User: The target is a DUF1488 family protein from Alphaproteobacteria, and the binder is an antibody Fv. Where do they meet?

Target: MHDDAPNIVYSGESQSFVVDGYRFDIQIYRGEDEAEWLLEVVDSAGASHVWEDRFRSDKDARHAALNALEDVGAEAFMRGDEQGDVVPFHK

Starting Fv: VH: QVQLVQSGAEVKKPGASVKVSCKASGYTLFPLGIHWVRQAPGQGLEWMGYINLFSDDAKYHQNFKDRVTMTRDTSISTAYMELSRLRSDDTAVYYCARFVIDPEKAPIYAYWGQGTTVTVSS VL: DIVMSQSPSSLSASVGDRVTITCKSSQSLYSGYYKKNALAWYQQKPGKSPKLLIYWASSLKSGVPDRFSGSGSGTDFTLTISSLQPEDFATYYCQQLYRSITFGQGTKLEIK

The two are predicted to dock like this:
Amino acid sequence: MHDDAPNIVYSGESQSFVVDGYRFDIQIYRGEDEAEWLLEVVDSAGASHVWEDRFRSDKDARHAALNALEDVGAEAFMRGDEQGDVVPFHK
Amino acid sequence: QVQLVQSGAEVKKPGASVKVSCKASGYTLFPLGIHWVRQAPGQGLEWMGYINLFSDDAKYHQNFKDRVTMTRDTSISTAYMELSRLRSDDTAVYYCARFVIDPEKAPIYAYWGQGTTVTVSS
Amino acid sequence: DIVMSQSPSSLSASVGDRVTITCKSSQSLYSGYYKKNALAWYQQKPGKSPKLLIYWASSLKSGVPDRFSGSGSGTDFTLTISSLQPEDFATYYCQQLYRSITFGQGTKLEIK
């Protein structure tokens, strides 16, 4: 019964960030027919931190992720990659 | 709600490869990350690695990185784990899983596939 | 990797007994953002996938009987079953979600 999966659109605001030496993947995406963005932050354990509320603006979603990481540091979000490599990217 | 449905059991000879599929289905959220965990008979759970379904980035545990490849097909919400150069001690049940934390309410969700038995013999 | 050490490896008990299983991590599992320890407990029966019982060390998953409880912080954690039932005979695993997911080696709980 699970037929076609909707196409997923990644925002160009998606990015890997380093906080206190740990890498986190900020992923901002939506279904192609949806107006609002989902925010997911993936830590180094591969656990997904998924915000329940959607965002009308992908820039606002990115700010929400950065604010959470900045306010309490990497240990607040659990640790990311210890190497601390920063790889800003867009799709 | 998210469901993870895996491909069927496999019997392989040493030296062969096996590719296990894990199809994610669910109405509200797509799983963006799939973990692979195996369990040899009578043994504990052993994390193998993780793949992001949309970026195609994978991270492998050191013990498997030379033999495992994790891939995906986002058009059908399916992750794959391929293990090559099979040995008899690769006989195990292979699970896919997704672990989600809700930052607003703080519950953790764990979604597990039903498991795929891989037997490597003779 | 964060090493998770479970004790005991196996245990025989009778229906009605109180059972305690311990799990020790090689480093603290405390999350400053969540203000909780990233430690989960799973139950697994033969031929079945693991079933989440407890998350954040002490939070009981919806639908899990309240005879199950979890406690501990930092590196030392405990799962307690206050009065064993026949359906509780299974293998139990602790899991850390703090960094690079790892599992304890398991505790097999058998009927005496």

Model: The site centres on a target strand, Gly46 to Val50, followed by Trp51 and the acidic Glu52 and Asp53. CDR-H3 pairs with this strand through backbone hydrogen bonds. CDR-H1 and CDR-H2 cover the sheet around Tyr10, Tyr29 and Glu40, while CDR-L1 reaches helical Ala68 and Val72.

All structures and binding outcomes here come from computation, not experiment. Numbering is sequential along each chain; antibody residues are marked VH or VL, and unmarked residues are the target's.

User: What does VH Y50I with VL S31I do?

Model: Predicted affinity falls, so the starting Fv remains the parent sequence. VH Tyr50 in CDR-H2 rests against Gly46, while VL Ser31 in CDR-L1 only grazes the target. A flat ring may cover glycine better than branched isoleucine can, but the mutant has no reliable pose to confirm this.

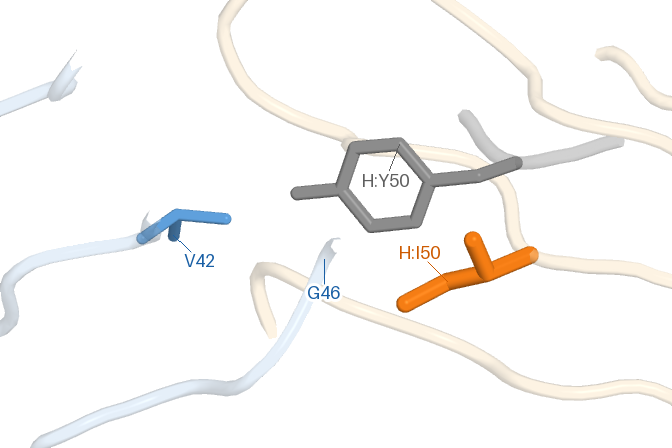
VH Y50I near Val42 and Gly46, with the old side chain gray, the new one orange and target residues blue. Throughout, dashed lines are the polar contacts of just the one model drawn; the text counts only contacts that most of the models share.

User: What about VL Y33F/Y98L?

Model: Predicted affinity holds level, and the parent sequence stays. The pose shifts: VL Phe33 in CDR-L1 still meets Val72 and Phe77, but loses the Ala68 contact and a backbone hydrogen bond to Ala76. VL position 98 in CDR-L3 makes only glancing contact with either side chain.

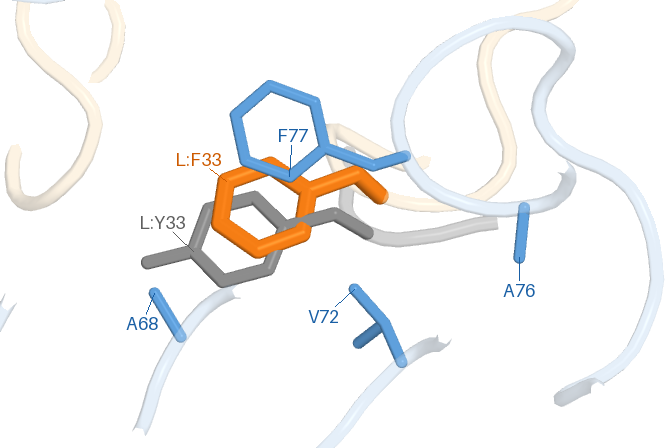
VL Y33F beside Ala68, Val72, Ala76 and Phe77.

User: And VH P103V with VL L97M?

Model: Predicted affinity rises, making this the parent sequence. VH Val103 in CDR-H3 keeps proline's packing against His49, Val50 and Trp51, and adds a backbone hydrogen bond to Val50. Valine has the amide hydrogen that proline lacks, so better strand pairing is a plausible cause, though the mutations are not separated. VL position 97 in CDR-L3 remains marginal, and VH Phe30 loses contact with Ile8.

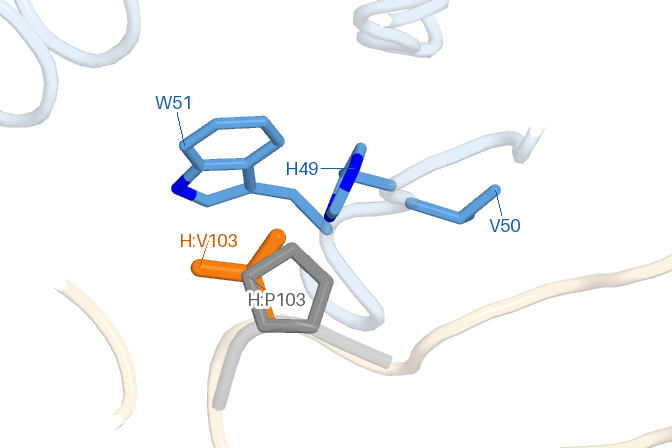
VH P103V with His49, Val50 and Trp51.

User: How does VL Y33F/R99S fare?

Model: Predicted affinity is about the same, so neither mutation is kept. VL Phe33 preserves tyrosine's packing and backbone bond, suggesting the hydroxyl is dispensable. In CDR-L3, replacing VL Arg99 removes a positive charge near Arg79 but sacrifices a hydrogen bond and packing with Tyr22. Those effects may cancel.

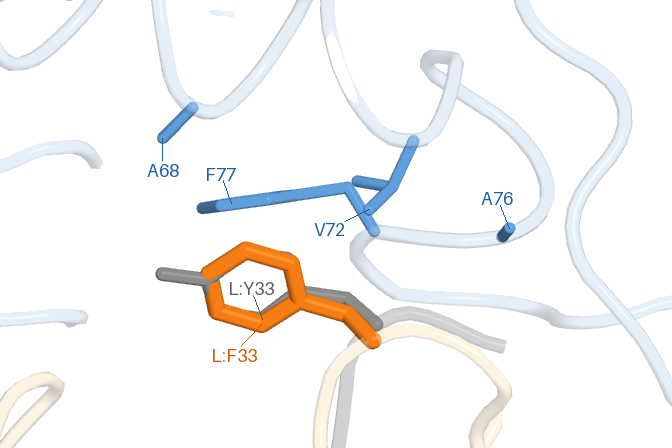
VL Y33F among Ala68, Val72, Ala76 and Phe77.

User: What happens with VH F99V and VL Y30F?

Model: Predicted affinity falls sharply, and the mutant is dropped. In the parent sequence, VH Phe99 in CDR-H3 bonds backbone to backbone with Ser48, and VL Tyr30 in CDR-L1 brushes Arg79. The mutant cannot be placed with confidence, and these contacts do not explain so large a loss. The VH ring might support the loop's shape, but either mutation could be responsible.

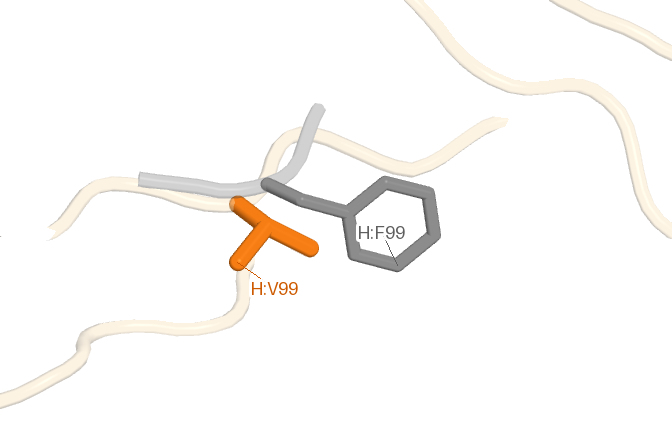
VH F99V, with no target residue near enough to draw.

User: And VH D102N/E104Q?

Model: There is little change in predicted affinity, and the parent sequence stands. Both CDR-H3 amides remove negative charge near the acidic loop. VH Asn102 hydrogen-bonds to Glu52, and VH Gln104 adds a bond to Asp53. However, VH Phe99 loses its backbone bond to Ser48, perhaps offsetting the gains.

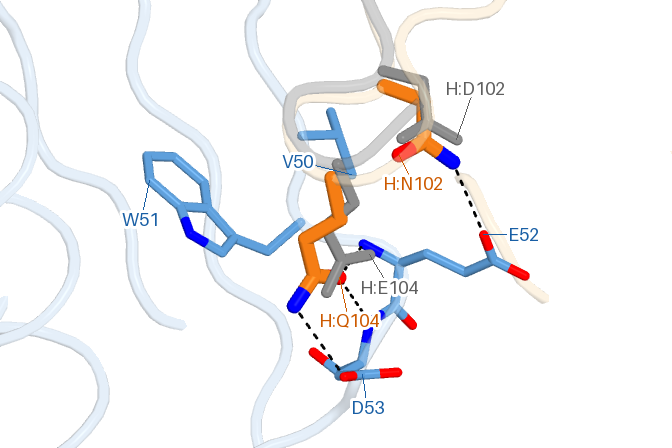
VH D102N/E104Q alongside Val50, Trp51, Glu52 and Asp53.

User: What about VH T28Y/E104D with VL S28H/M97L?

Model: Predicted affinity stays level, so none is adopted. The shorter VH Asp104 is still acidic, and loses the Trp51 packing and the bond to Asp53's backbone. VH Tyr28 in CDR-H1 skims Arg54, while VL His28 in CDR-L1 finds no steady partner. Restoring VL Leu97 without evident cost hints that VH P103V drove the earlier rise.

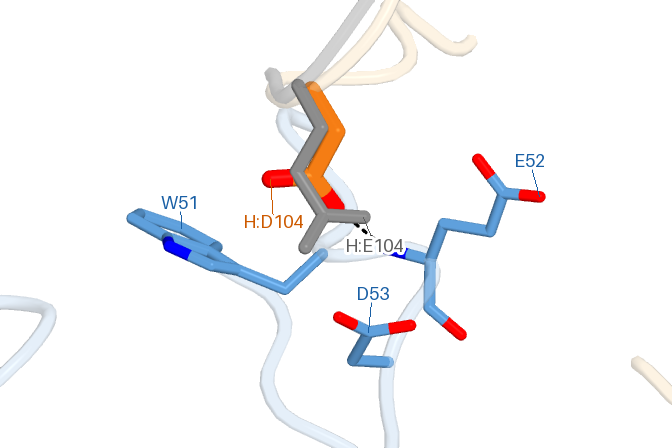
VH E104D near Trp51, Glu52 and Asp53.

User: What does VL S31T/Y33V do?

Model: Predicted affinity falls, leaving the parent sequence in place. VL Tyr33 lies against Ala68, Val72 and Phe77, whereas VL Ser31 hardly reaches the target. Valine may be too short for a hydrophobic patch that phenylalanine can still cover. With paired mutations and no dependable pose, that remains an inference.

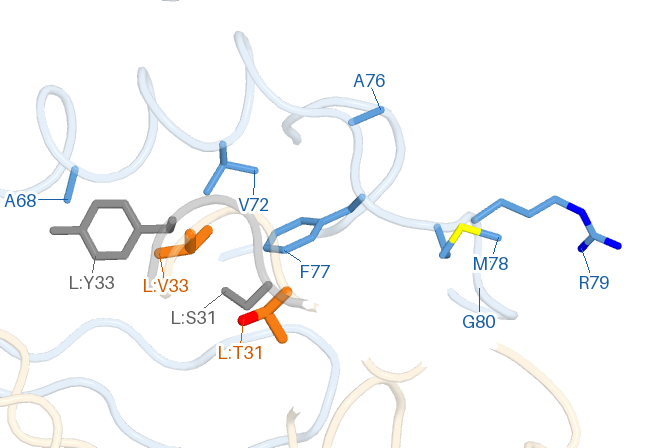
VL S31T/Y33V with Ala68, Val72 and the stretch from Ala76 to Gly80.

User: And VH G33V?

Model: Predicted affinity rises, and this single mutation joins the parent sequence. VH Gly33 in CDR-H1 has no stable contact, but valine packs against Val42, probably filling empty space with nonpolar surface. Elsewhere, VH Phe30 regains Ile8, and VH Ile101 loses its packing with His49.

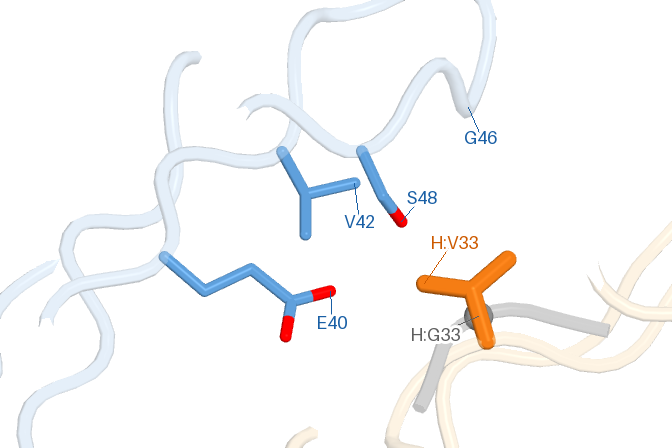
VH G33V beside Glu40, Val42, Gly46 and Ser48.

User: How does VH F30L/Y50D fare?

Model: Its predicted affinity falls, so both mutations are discarded. VH Leu30 in CDR-H1 meets Tyr29 instead of Ile8, and VH Asp50 scarcely reaches Ala45 and Gly46, which tyrosine covers. Both mutants lacking VH Tyr50 do worse, suggesting that its ring matters, although neither isolates it.

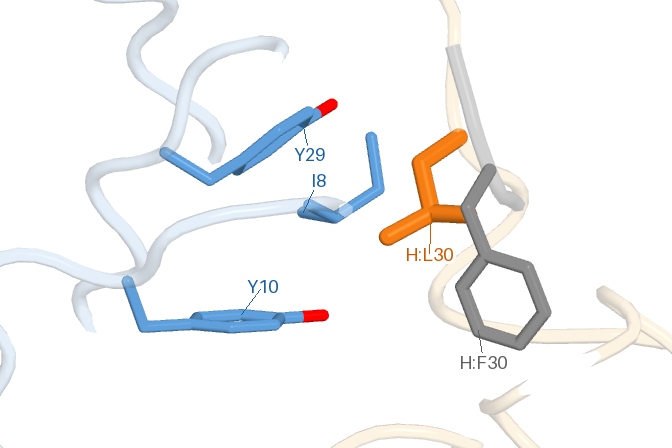
VH F30L near Ile8, Tyr10 and Tyr29.

User: What about VL K35T?

Model: Predicted affinity is essentially unchanged, and the parent sequence keeps lysine. Neither side chain at this CDR-L1 position contacts the target consistently, which fits the result.

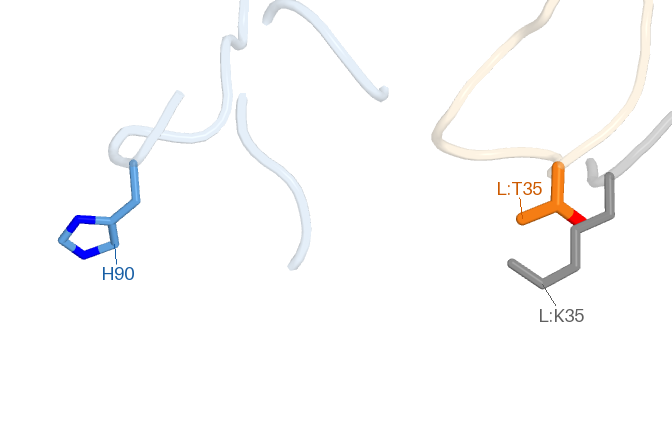
VL K35T with His90.

User: And VH L32H/E104Q?

Model: Predicted affinity rises, and both are carried forward. VH Gln104 keeps glutamate's packing and bonds to the target backbone, sheds the charge beside Glu52 and Asp53, and gains a hydrogen bond to Asp53. In CDR-H1, VH Leu32 packs against Tyr10, Gln27, Tyr29 and Glu40, whereas histidine here only grazes the last two. Relief of repulsion seems plausible, but VH E104Q brings no gain when paired with VH D102N, so it cannot take sole credit.

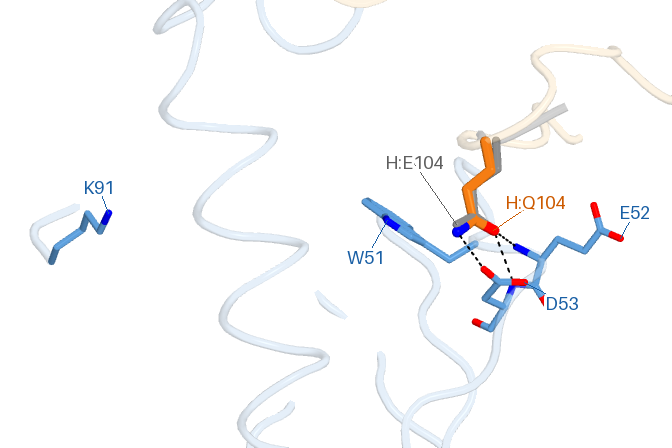
VH E104Q with Trp51, Glu52, Asp53 and Lys91.

User: What happens with VH K105T and VL R99S?

Model: Predicted affinity hardly moves, so the parent sequence is retained. Replacing VH Lys105 in CDR-H3 removes a salt bridge to Glu52. VL Ser99 trades arginine's Tyr22 hydrogen bond for one to Arg79's backbone and removes the like charge there, possibly compensating.

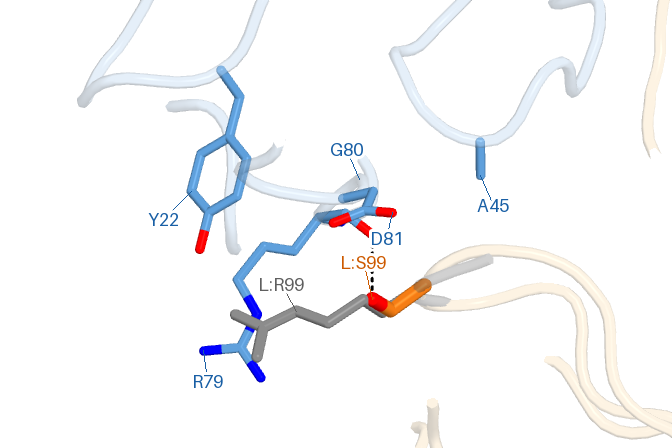
VL R99S near Tyr22, Ala45 and Arg79 to Asp81.

User: What about VH T28D with VL S31D/R99S/S100D?

Model: Predicted affinity rises, and the mutant becomes the parent sequence. The new side chains touch only lightly: VH Asp28 at Arg54, VL Asp31 at Phe89, VL Ser99 at Ala45, and VL Asp100 in CDR-L3 at Ser44 and Ala45. The like charge near Arg79 goes, along with the Tyr22 bond, and VH Tyr50 gains packing against Ser44. A better charge match may help, but other mutants carrying VL R99S are level, and the contacts leave the cause unclear.

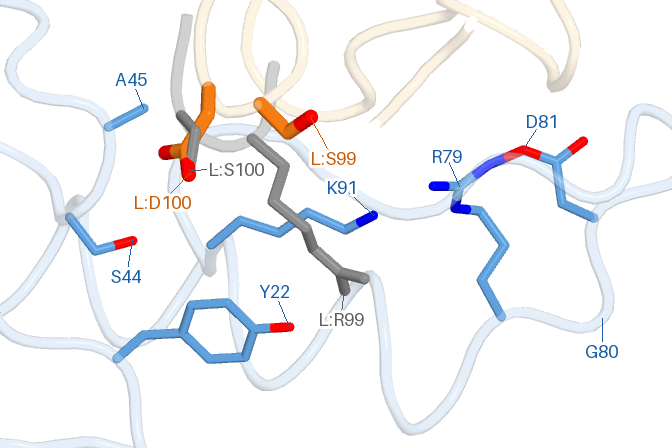
VL R99S/S100D with Tyr22, Ser44, Ala45, Arg79 and Lys91.

User: And VL G32S/Y33F?

Model: Predicted affinity is much the same, and neither is kept. In CDR-L1, VL Ser32 brushes Ala76 and Arg79 rather than Glu75. VL Phe33 keeps Ala68 and exchanges Val72 for Ala76 and Phe77, again suggesting that either ring suits this patch.

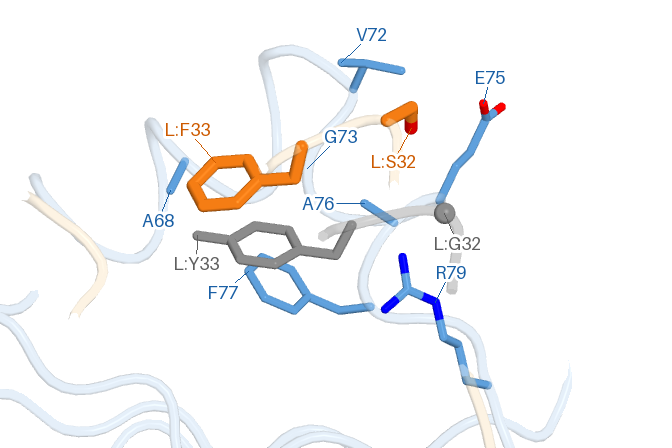
VL G32S/Y33F near Ala68, Val72, Glu75, Ala76, Phe77 and Arg79.

User: Which design is best overall?

Model: It carries VH T28D/L32H/G33V/P103V/E104Q and VL S31D/L97M/R99S/S100D. Its predicted affinity is far above the starting Fv's, with moderate confidence in the modelled interface.

Final Fv: VH: QVQLVQSGAEVKKPGASVKVSCKASGYDLFPHVIHWVRQAPGQGLEWMGYINLFSDDAKYHQNFKDRVTMTRDTSISTAYMELSRLRSDDTAVYYCARFVIDVQKAPIYAYWGQGTTVTVSS VL: DIVMSQSPSSLSASVGDRVTITCKSSQSLYDGYYKKNALAWYQQKPGKSPKLLIYWASSLKSGVPDRFSGSGSGTDFTLTISSLQPEDFATYYCQQMYSDITFGQGTKLEIK

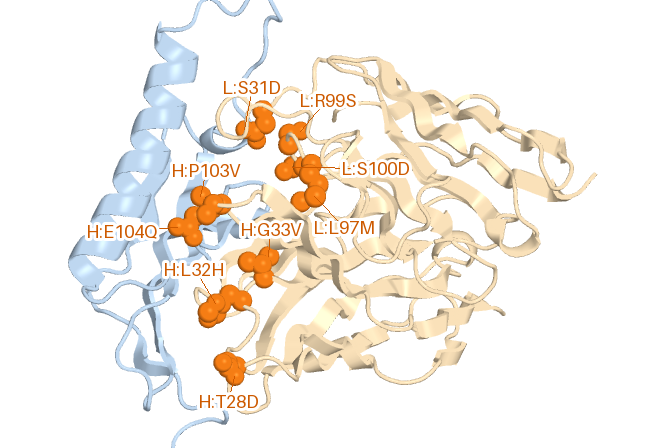
The final complex, with the target pale blue, the binder pale orange and mutated side chains as orange spheres.

User: What does this target want from a binder?

Model: The predictions favor a CDR-H3 that pairs with Ser48 and Val50 through the backbones of VH Phe99, VH Ile101 and VH Val103. Around it, neutral VH Gln104 hydrogen-bonds to the acidic loop, while VH Arg98 and VH Lys105 form salt bridges with Glu40 and Glu52, the latter apparently replaceable.

On the sheet, they favor a compact hydrophobic side chain at VH position 33 against Val42, and VH Tyr50 over Ser44 to Gly46. In the final model, polar VH His32 also hydrogen-bonds to Tyr10 and Glu40. The helical patch suits tyrosine or phenylalanine at VL position 33.

They argue against proline at VH position 103 and, more tentatively, like charges facing Glu52, Asp53 or Arg79. Every mutant whose predicted affinity falls replaces a ring at VH position 30, 50 or 99, or VL position 33, with a smaller, nonaromatic side chain. None of those mutations is tested alone, but the predictions favor keeping these positions aromatic.